Designing a minibinder for a Hydrogenimonas thioredoxin family protein

The binder covers a surface made mostly of loops, where acidic side chains mingle with leucines and aromatic rings. This surface belongs to a thioredoxin family protein from Hydrogenimonas. All structures and binding outcomes here come from computation, and none has been measured.

Target sequence: MRWRVYVILLMTALLSGAEPISWYGDFDRALRVSRQSGRPMLVVLVERGCRPCGDLLRRLASDGELVATISERTIPILVTRENEDYPVELLYTLEYPTLFLLSPEETFLGEPVRGDVHLSVLRRLLEEELPHEGRLFGR

Starting binder, 71 residues: QEEEEEEEEEFEELIEEFLRARERRGVENPRDRVARARMREFLADARQGLVPPELRERMRAFILRYIRRRQ

Structure prediction before any mutation:
């Protein structure tokens, strides 16, 4: 009885897949959470019909280590330039996607990453700008 | 047609006013410094006709709000 319940729960978890990033869609709410938690915001700014944007998001969703880091160490927000209210005076770009890492004070942590973004560039940005906690085990 | 051209010149004058405001008041917070750097990029792109209308209007709304709050 009990072992069959474990098998069912395990199979259910496998069919559900990995937990995706829970993207905020409202910049002001994300900023408020960022200020409360002390975590920076990872802003992914996209535009409608942008193939490199979709490619980035799909690759990111398949990288469990990055998904965990982003979900645990940042406030992730997905902004579509056409449809969301966001501080255009900070997040100005003509290249899509553009990734911004913003402190709770709305300053840039590292340079924005623009265009056809490789995950190695995003990983490096997070490694350099987030607190050192994860690096203790890399030694 | 002439209304559109005059509106564009007014918009560029608002941008220049925003960029100059920092110099008159002296101390600039880091958020405003970032916004001014982005505004300079925006102005250059706008002069080349590269900026989508929706983005242009959002920037205009920001400038108008910024100027009104300082009056």
């Amino acid at each position: 009885m009990r072992w069959r319940v474990y098998v069912i729960l395990l199979m259910t978890a496998l069919l559900s897949g990995a937990e995706p990033i829970s993207w905020y869609g409202d910049f002001d709410r994300a900023l408020r959470v960022s200020r409360q938690s002390g975590r920076p915001m990872l802003v992914v700014l996209v535009e409608r019909g942008c193939r490199p944007c979709g490619d980035l998001l799909r690759r990111l969703a398949s990288d469990g280590e990055l998904v965990a880091t982003i979900s645990e160490r940042t406030i992730p927000i997905l902004v579509t330039r056409e449809n969301e209210d966001y501080p255009v005076e900070l997040l100005y770009t003509l290249e899509y996607p553009t990734l911004f890492l913003l402190s709770p004070e709305e300053t840039f942590l590292g340079e924005p990453v623009r265009g056809d973004v490789h995950l190695s560039v995003l990983r490096r940005l997070l490694e350099e700008e987030l607190p050192h906690e994860g690096r203790l085990f890399g030694r | 047609q002439e209304e559109e051209e005059e509106e564009e010149e007014e918009f560029e004058e608002l941008i220049e006013e925003f960029l100059r405001a920092r110099e008159r008041r002296g101390v600039e917070n880091p958020r405003d410094r970032v916004a001014r750097a982005r505004m300079r990029e925006f102005l250059a792109d706008a002069r080349q006709g590269l900026v989508p209308p929706e983005l242009r209007e959002r920037m205009r709304a920001f400038i108008l709000r910024y100027i009104r709050r300082r009056q």

At the start, the binder's second helix lies along target E89, L90, Y92, E106 and F108, while its third helix meets target R81, E84, Y86, V88, E89 and Y92. Each step edits the binder and is compared with the best design so far.

Problem: What happens in step 1, with V34K+F42H+E54K+F62E?

Solution: Predicted binding is much weaker, and the binder sits in a different pose. Binder V34 had rested against target L90 and F108, whereas K34 forms a salt bridge with target E47. K54 loses the original pairing with target R81, E62 pairs with target R114, and H42 hydrogen bonds to target Y92. The new polar contacts apparently cannot replace the original fit.

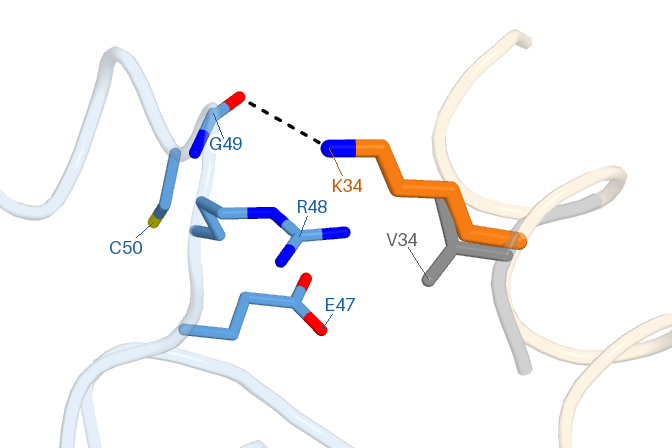
V34K near target E47, R48, G49 and C50, with the old binder overlaid on the new pose, the old side chain gray, the new one orange and target residues blue. Throughout, dashed lines are the polar contacts of just the one model drawn; the text goes by what most predictions agree on, which may be fewer bonds.

Problem: How does the starting design respond to E41K+P52Q+R58E+F62L in step 2?

Solution: The variant is far less likely to bind, by the model, and has no reliable pose. Binder E41 had paired with target R114, and R58 had hydrogen bonded to the backbone of target R81 and E84. Reversing both charges could spoil these interactions, though the edits at 52 and 62 may also contribute.

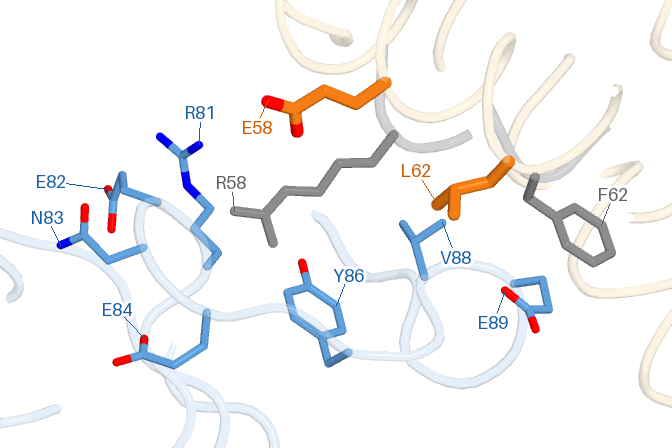
R58E and F62L overlaid on the earlier pose, near target R81, E84, Y86, V88 and E89.

Problem: What does step 3, L50R+E57A+M59L+F62Y, do to the complex?

Solution: It is predicted to destabilize it. Binder L59 keeps methionine's contacts with target V88 and Y92 but misses E89. Y62 still touches target E89, R50 reaches target L94, and position 57 stays unengaged. Binder R38 slips off target E89 and L90 while other contacts form, so no single cause stands out.

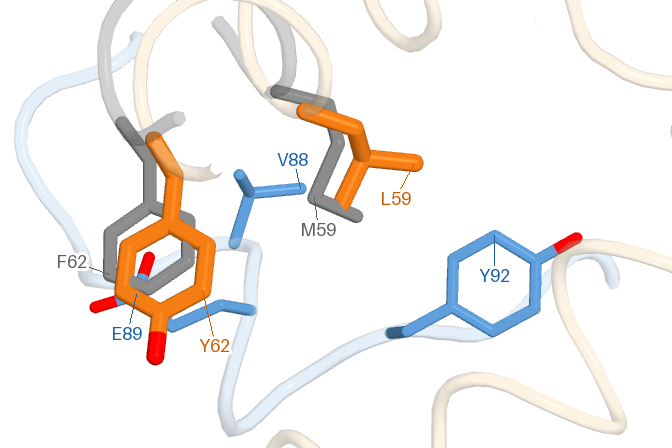
M59L and F62Y beside target V88, E89 and Y92.

Problem: Step 4 brings V34A+E41V+L55Q+F62V; what follows?

Solution: Predicted binding is about unchanged, and the starting design stays. Binder A34 keeps target F108 but loses L90, and V41 gives up the salt bridge to target R114. Q55 trades packing on target V88 and Y92 for a hydrogen bond to Y96, while V62 adds contact with V88. Gains and losses may cancel.

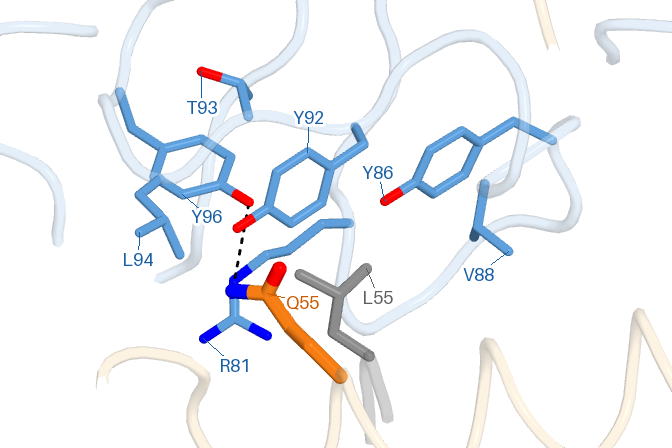
L55Q among target V88, Y92, L94 and Y96.

Problem: How does R31M+L50Y fare in step 5?

Solution: By the model, binding becomes much less likely. Binder R31 had formed salt bridges with target E89 and E106. Methionine still lies against target L90 and E106 but has no charge to offer. Since position 50 only grazes target L94 before and after, the lost bridges are the likelier explanation.

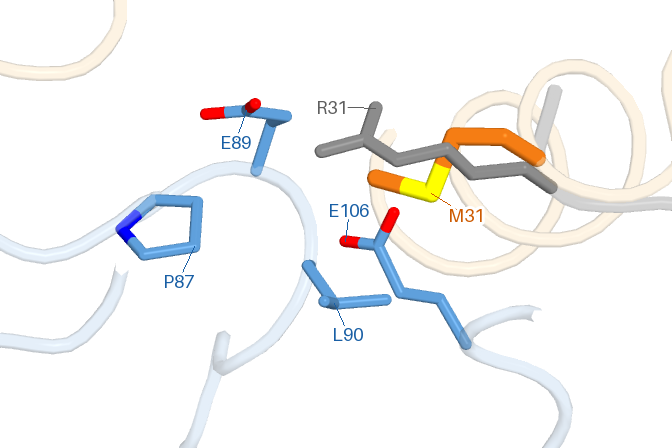
R31M beside target P87, E89, L90 and E106.

Problem: What is the effect of R31K+D45N+L50E+M59K in step 6?

Solution: Predicted binding falls sharply, and the model cannot settle on a pose. Lysine keeps the charge at binder position 31 but lacks arginine's broad hydrogen-bonding head. K59 puts a charge where methionine lay against target V88 and Y92, and N45 alters a hydrogen-bond partner of Y92. Any of these could matter.

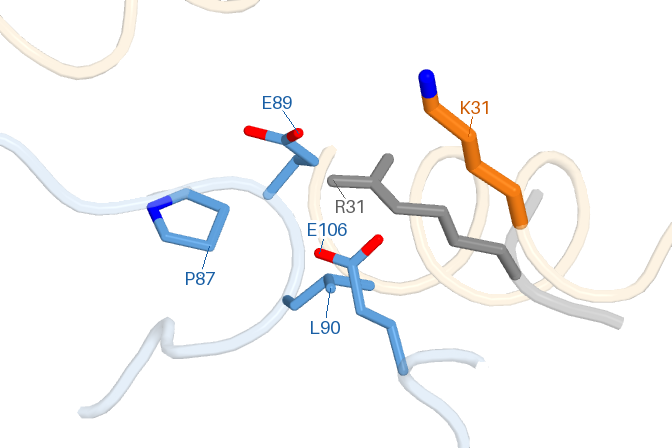
R31K overlaid on the earlier pose, near target E89, L90 and E106.

Problem: Where does R31Y+F42V+L50D+R58P lead in step 7?

Solution: It leads to weaker predicted binding. Binder Y31 offers target E89 a hydrogen bond in place of arginine's two salt bridges. P58 touches target V88 but loses the bonds to the target backbone, and proline can strain a helix. V42 retains contact with target Y92 and D50 remains peripheral, so the two arginine replacements are the main suspects.

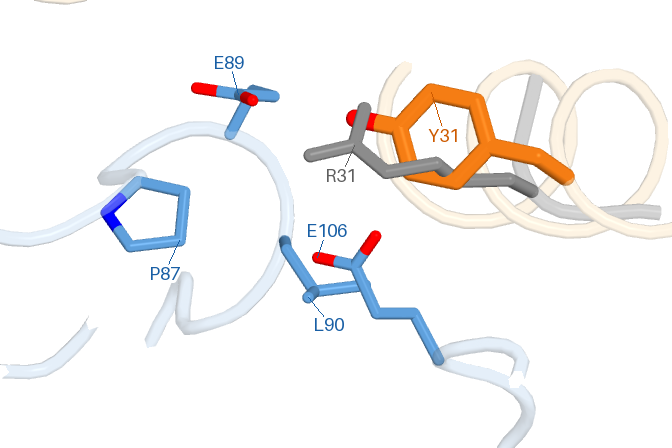
R31Y beside target P87, E89, L90 and E106.

Problem: What comes of R58G+M59L in step 8?

Solution: The pair is predicted to destabilize the complex greatly. Binder R58 had bonded to the target backbone and lain across Y86 and V88, whereas glycine makes no lasting contact and favors helices poorly. L59 keeps target V88 and E89 but loses Y92. Removing the arginine is probably the greater loss.

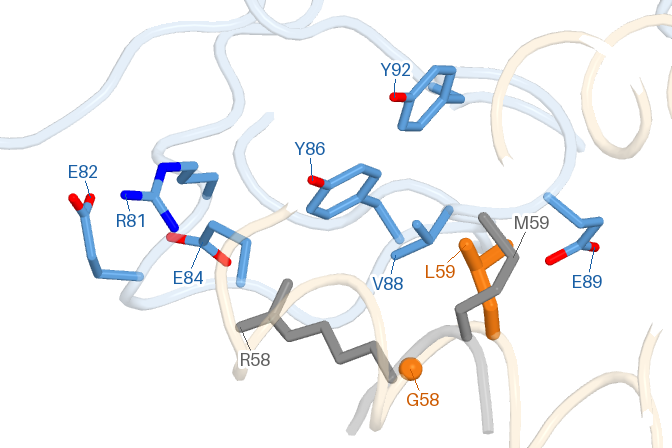
R58G and M59L near target R81, E84, Y86, V88 and Y92.

Problem: How does the complex respond to V34T+F42V in step 9?

Solution: Predicted binding is stronger, and both edits are carried forward. Threonine is shaped like valine, so binder T34 keeps the contacts with target L90 and F108 while adding a hydrogen bond to the backbone of E106. V42 touches target Y92 as phenylalanine did, and binder R58 gains a bond to the backbone of target Y86. The hydroxyl at 34 plausibly helps, although it is not tested alone.

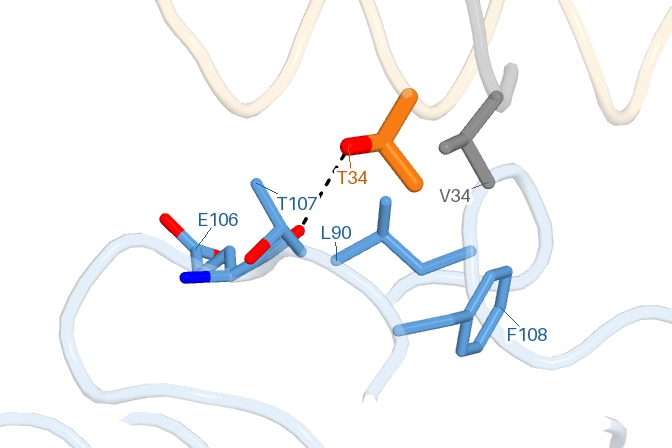
V34T beside target L90, E106, T107 and F108.

Problem: What does R38K+E41Y+V42A+D45L do in step 10?

Solution: It makes binding far less likely, by the model, leaving no dependable pose. All four edits lie on the binder's second helix. L45 cannot repeat aspartate's hydrogen bond to target Y92, and A42 offers that ring less surface than valine. Undermining both contacts may explain the result, but K38 and Y41 cannot be excluded.

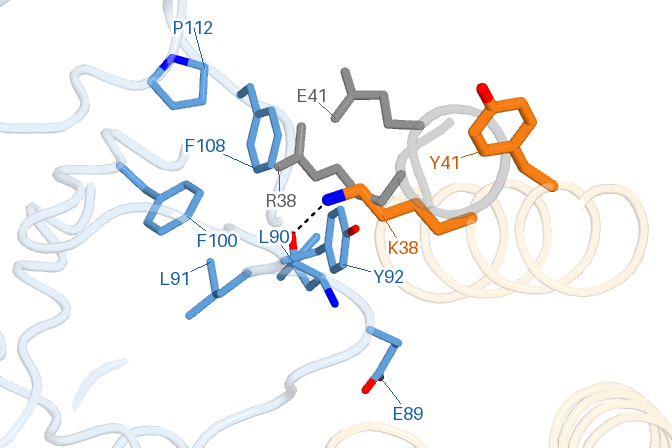
R38K and E41Y near target E89, L90, Y92 and F108.

Problem: What about step 11, with R38Y+D45W+M59Y+F62N?

Solution: The model predicts much weaker binding and places the binder without confidence. Binder D45 and M59 had both touched target Y92, and R38 had lain against nearby L90. Three bulky rings may crowd this region, while N62 removes the ring that rested on target E89.

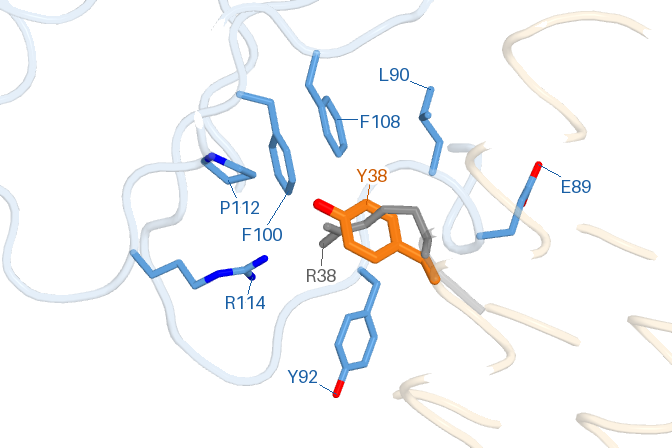
R38Y near target L90, Y92, F108 and R114.

Problem: How does L55M+F62Y turn out in step 12?

Solution: A large destabilization is predicted. Binder M55 settles against target Y92 and L94, which leucine only brushed. Y62 leaves target E89 and hydrogen bonds to D85 and the backbone of Y86. Meanwhile binder T34 and R58 lose their bonds to the backbone of target E106 and Y86, respectively. The new contacts may come at the expense of more useful ones.

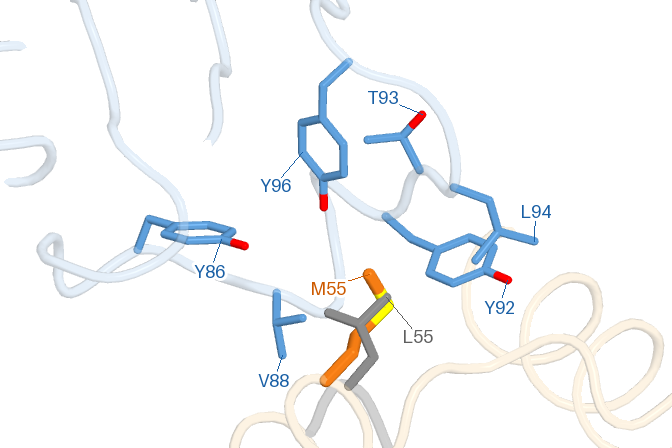
L55M among target Y86, V88, Y92, L94 and Y96.

Problem: What follows from R38Y+D45T+E54A+R58H in step 13?

Solution: Binding is much less likely, by the model, and no trustworthy pose emerges. A54 cannot form glutamate's salt bridge with target R81, and H58 lacks the reach of the arginine that lay along target Y86 and V88. The binder's D45, partner to target Y92, is also replaced. Several supports change together, so the cause remains open.

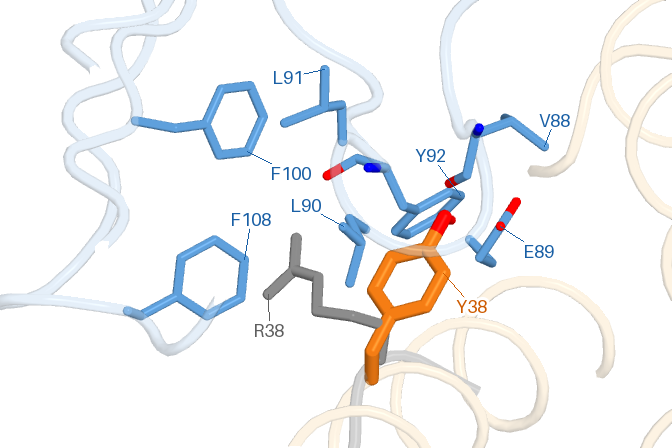
R38Y overlaid on the earlier pose, near target E89, L90, Y92 and F108.

Problem: What is the result of I15A+A35V+E41N+E57R in step 14?

Solution: These edits are predicted to stabilize the complex, and all four join the best design so far. Binder position 57, previously unengaged, now forms a salt bridge with target E84, a plausible gain from turning an acid into a base. V35 touches target E89 as alanine did, N41 only skims target Y92, and position 15 in the first helix has no lasting target contact.

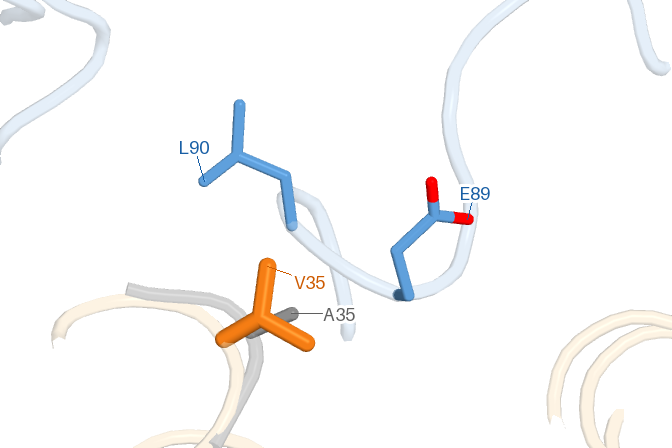
A35V beside target E89 and L90.

Problem: How does P30G+R38Q affect the design in step 15?

Solution: Predicted binding strengthens, and both edits are kept. Binder R38 had rested on target L90 and F108. Q38 hydrogen bonds to the backbone of L90 and Y92 and lies against Y92 and F108, so its neutral amide seems well matched to this loop. G30 has little contact itself, but its flexibility may permit the new backbone hydrogen bond between binder R31 and target E105. Either edit could be responsible.

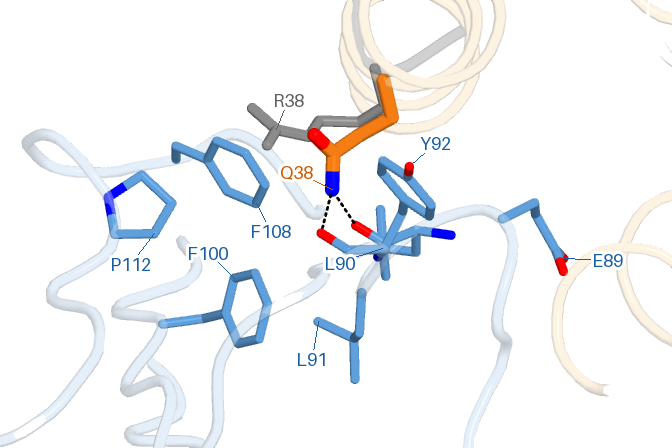
R38Q among target L90, L91, Y92 and F108.

Problem: What does M59L+R60E bring in step 16?

Solution: Binding is about as likely as before, by the model, and the edits are not kept. Binder L59 touches target V88, E89 and Y92 just as methionine does, and position 60 stays off the interface. Binder R58 exchanges a salt bridge with target E84 for a bond to its backbone. Leucine's tolerance here suggests it was not the main trouble in steps 3 and 8.

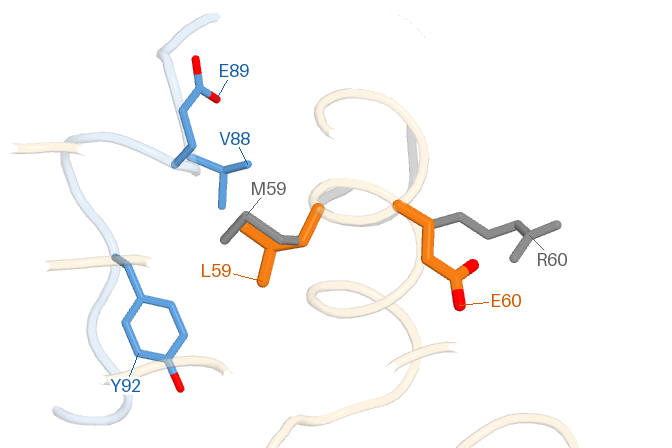
M59L and R60E, with target V88, E89 and Y92.

Problem: What happens with R31N+T34V+V35W+N41W in step 17?

Solution: Predicted binding is far weaker. Binder N31 touches target T107 and loses arginine's bridges to E89 and E106. V34 loses the bond to the backbone of target E106, and neither it nor W35 contacts target L90. W41 shifts from target Y92 to R114. The second helix appears to lose several anchors at once.

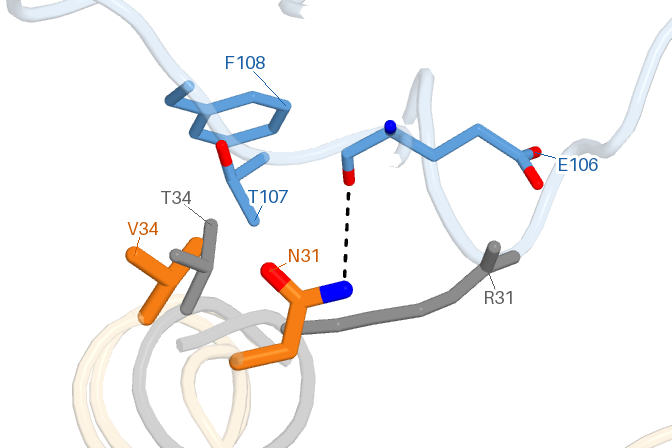
R31N and T34V near target E106, T107 and F108, with the old binder overlaid on the new pose.

Problem: How does E54D+M59L compare in step 18?

Solution: The pair leaves predicted stability essentially level and is not carried forward. Binder E54 sits near the like charge of target E84, whereas the shorter D54 pairs with target R81. However, binder R58 loses its salt bridge to E84, perhaps offsetting that gain. L59 again preserves methionine's contacts.

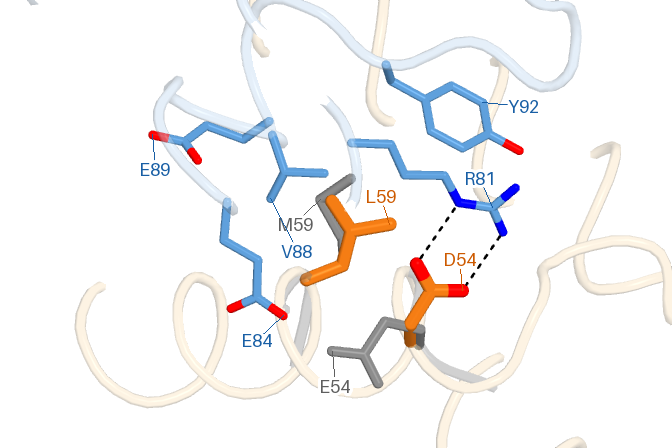
E54D and M59L near target R81, E84, V88, E89 and Y92.

The best design overall comes from step 15 and carries I15A+P30G+T34's edit V34T+A35V+R38Q+E41N+F42V+E57R. Its modelled interface is confident, and its predicted binding is far stronger than that of the start.

Final binder: QEEEEEEEEEFEELAEEFLRARERRGVENGRDRTVRAQMRNVLADARQGLVPPELRRRMRAFILRYIRRRQ

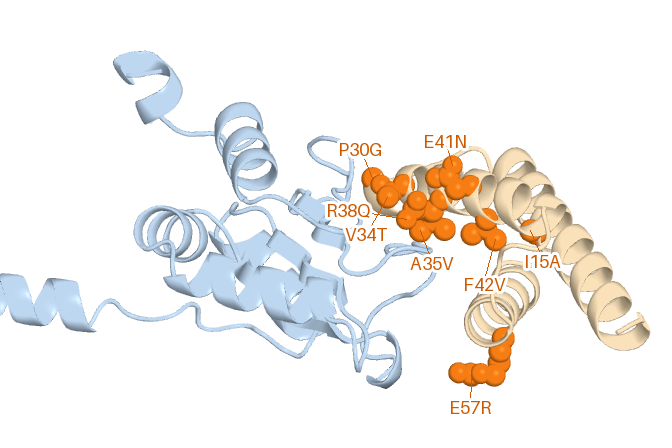
The whole final complex, with the target pale blue, the binder pale orange and side chains that differ from the start as orange spheres.

Because the edits came in groups, what this target wants from each position is an inference. On the binder's second helix, the predictions favor arginine at 31 to bridge target E89 and E106, threonine at 34 to cover L90 and F108 while bonding to the backbone, and a compact valine at 35. They favor glutamine at 38 for the backbone of target L90 and Y92, with modest side chains around the Y92 ring: asparagine at 41, valine at 42 and a hydrogen-bonding aspartate at 45.

On the third helix, they favor arginines at 57 and 58 facing target E84, with R58 also holding Y86 and V88. Methionine or leucine at 59 suits target V88 and Y92, position 54 accepts either acid, and leucine at 55 and phenylalanine at 62 complete the surface. The predictions argue against replacing binder R31, D45 or R58, adding charge at 34 or 59, using tyrosine at 62, or crowding the second helix with large rings.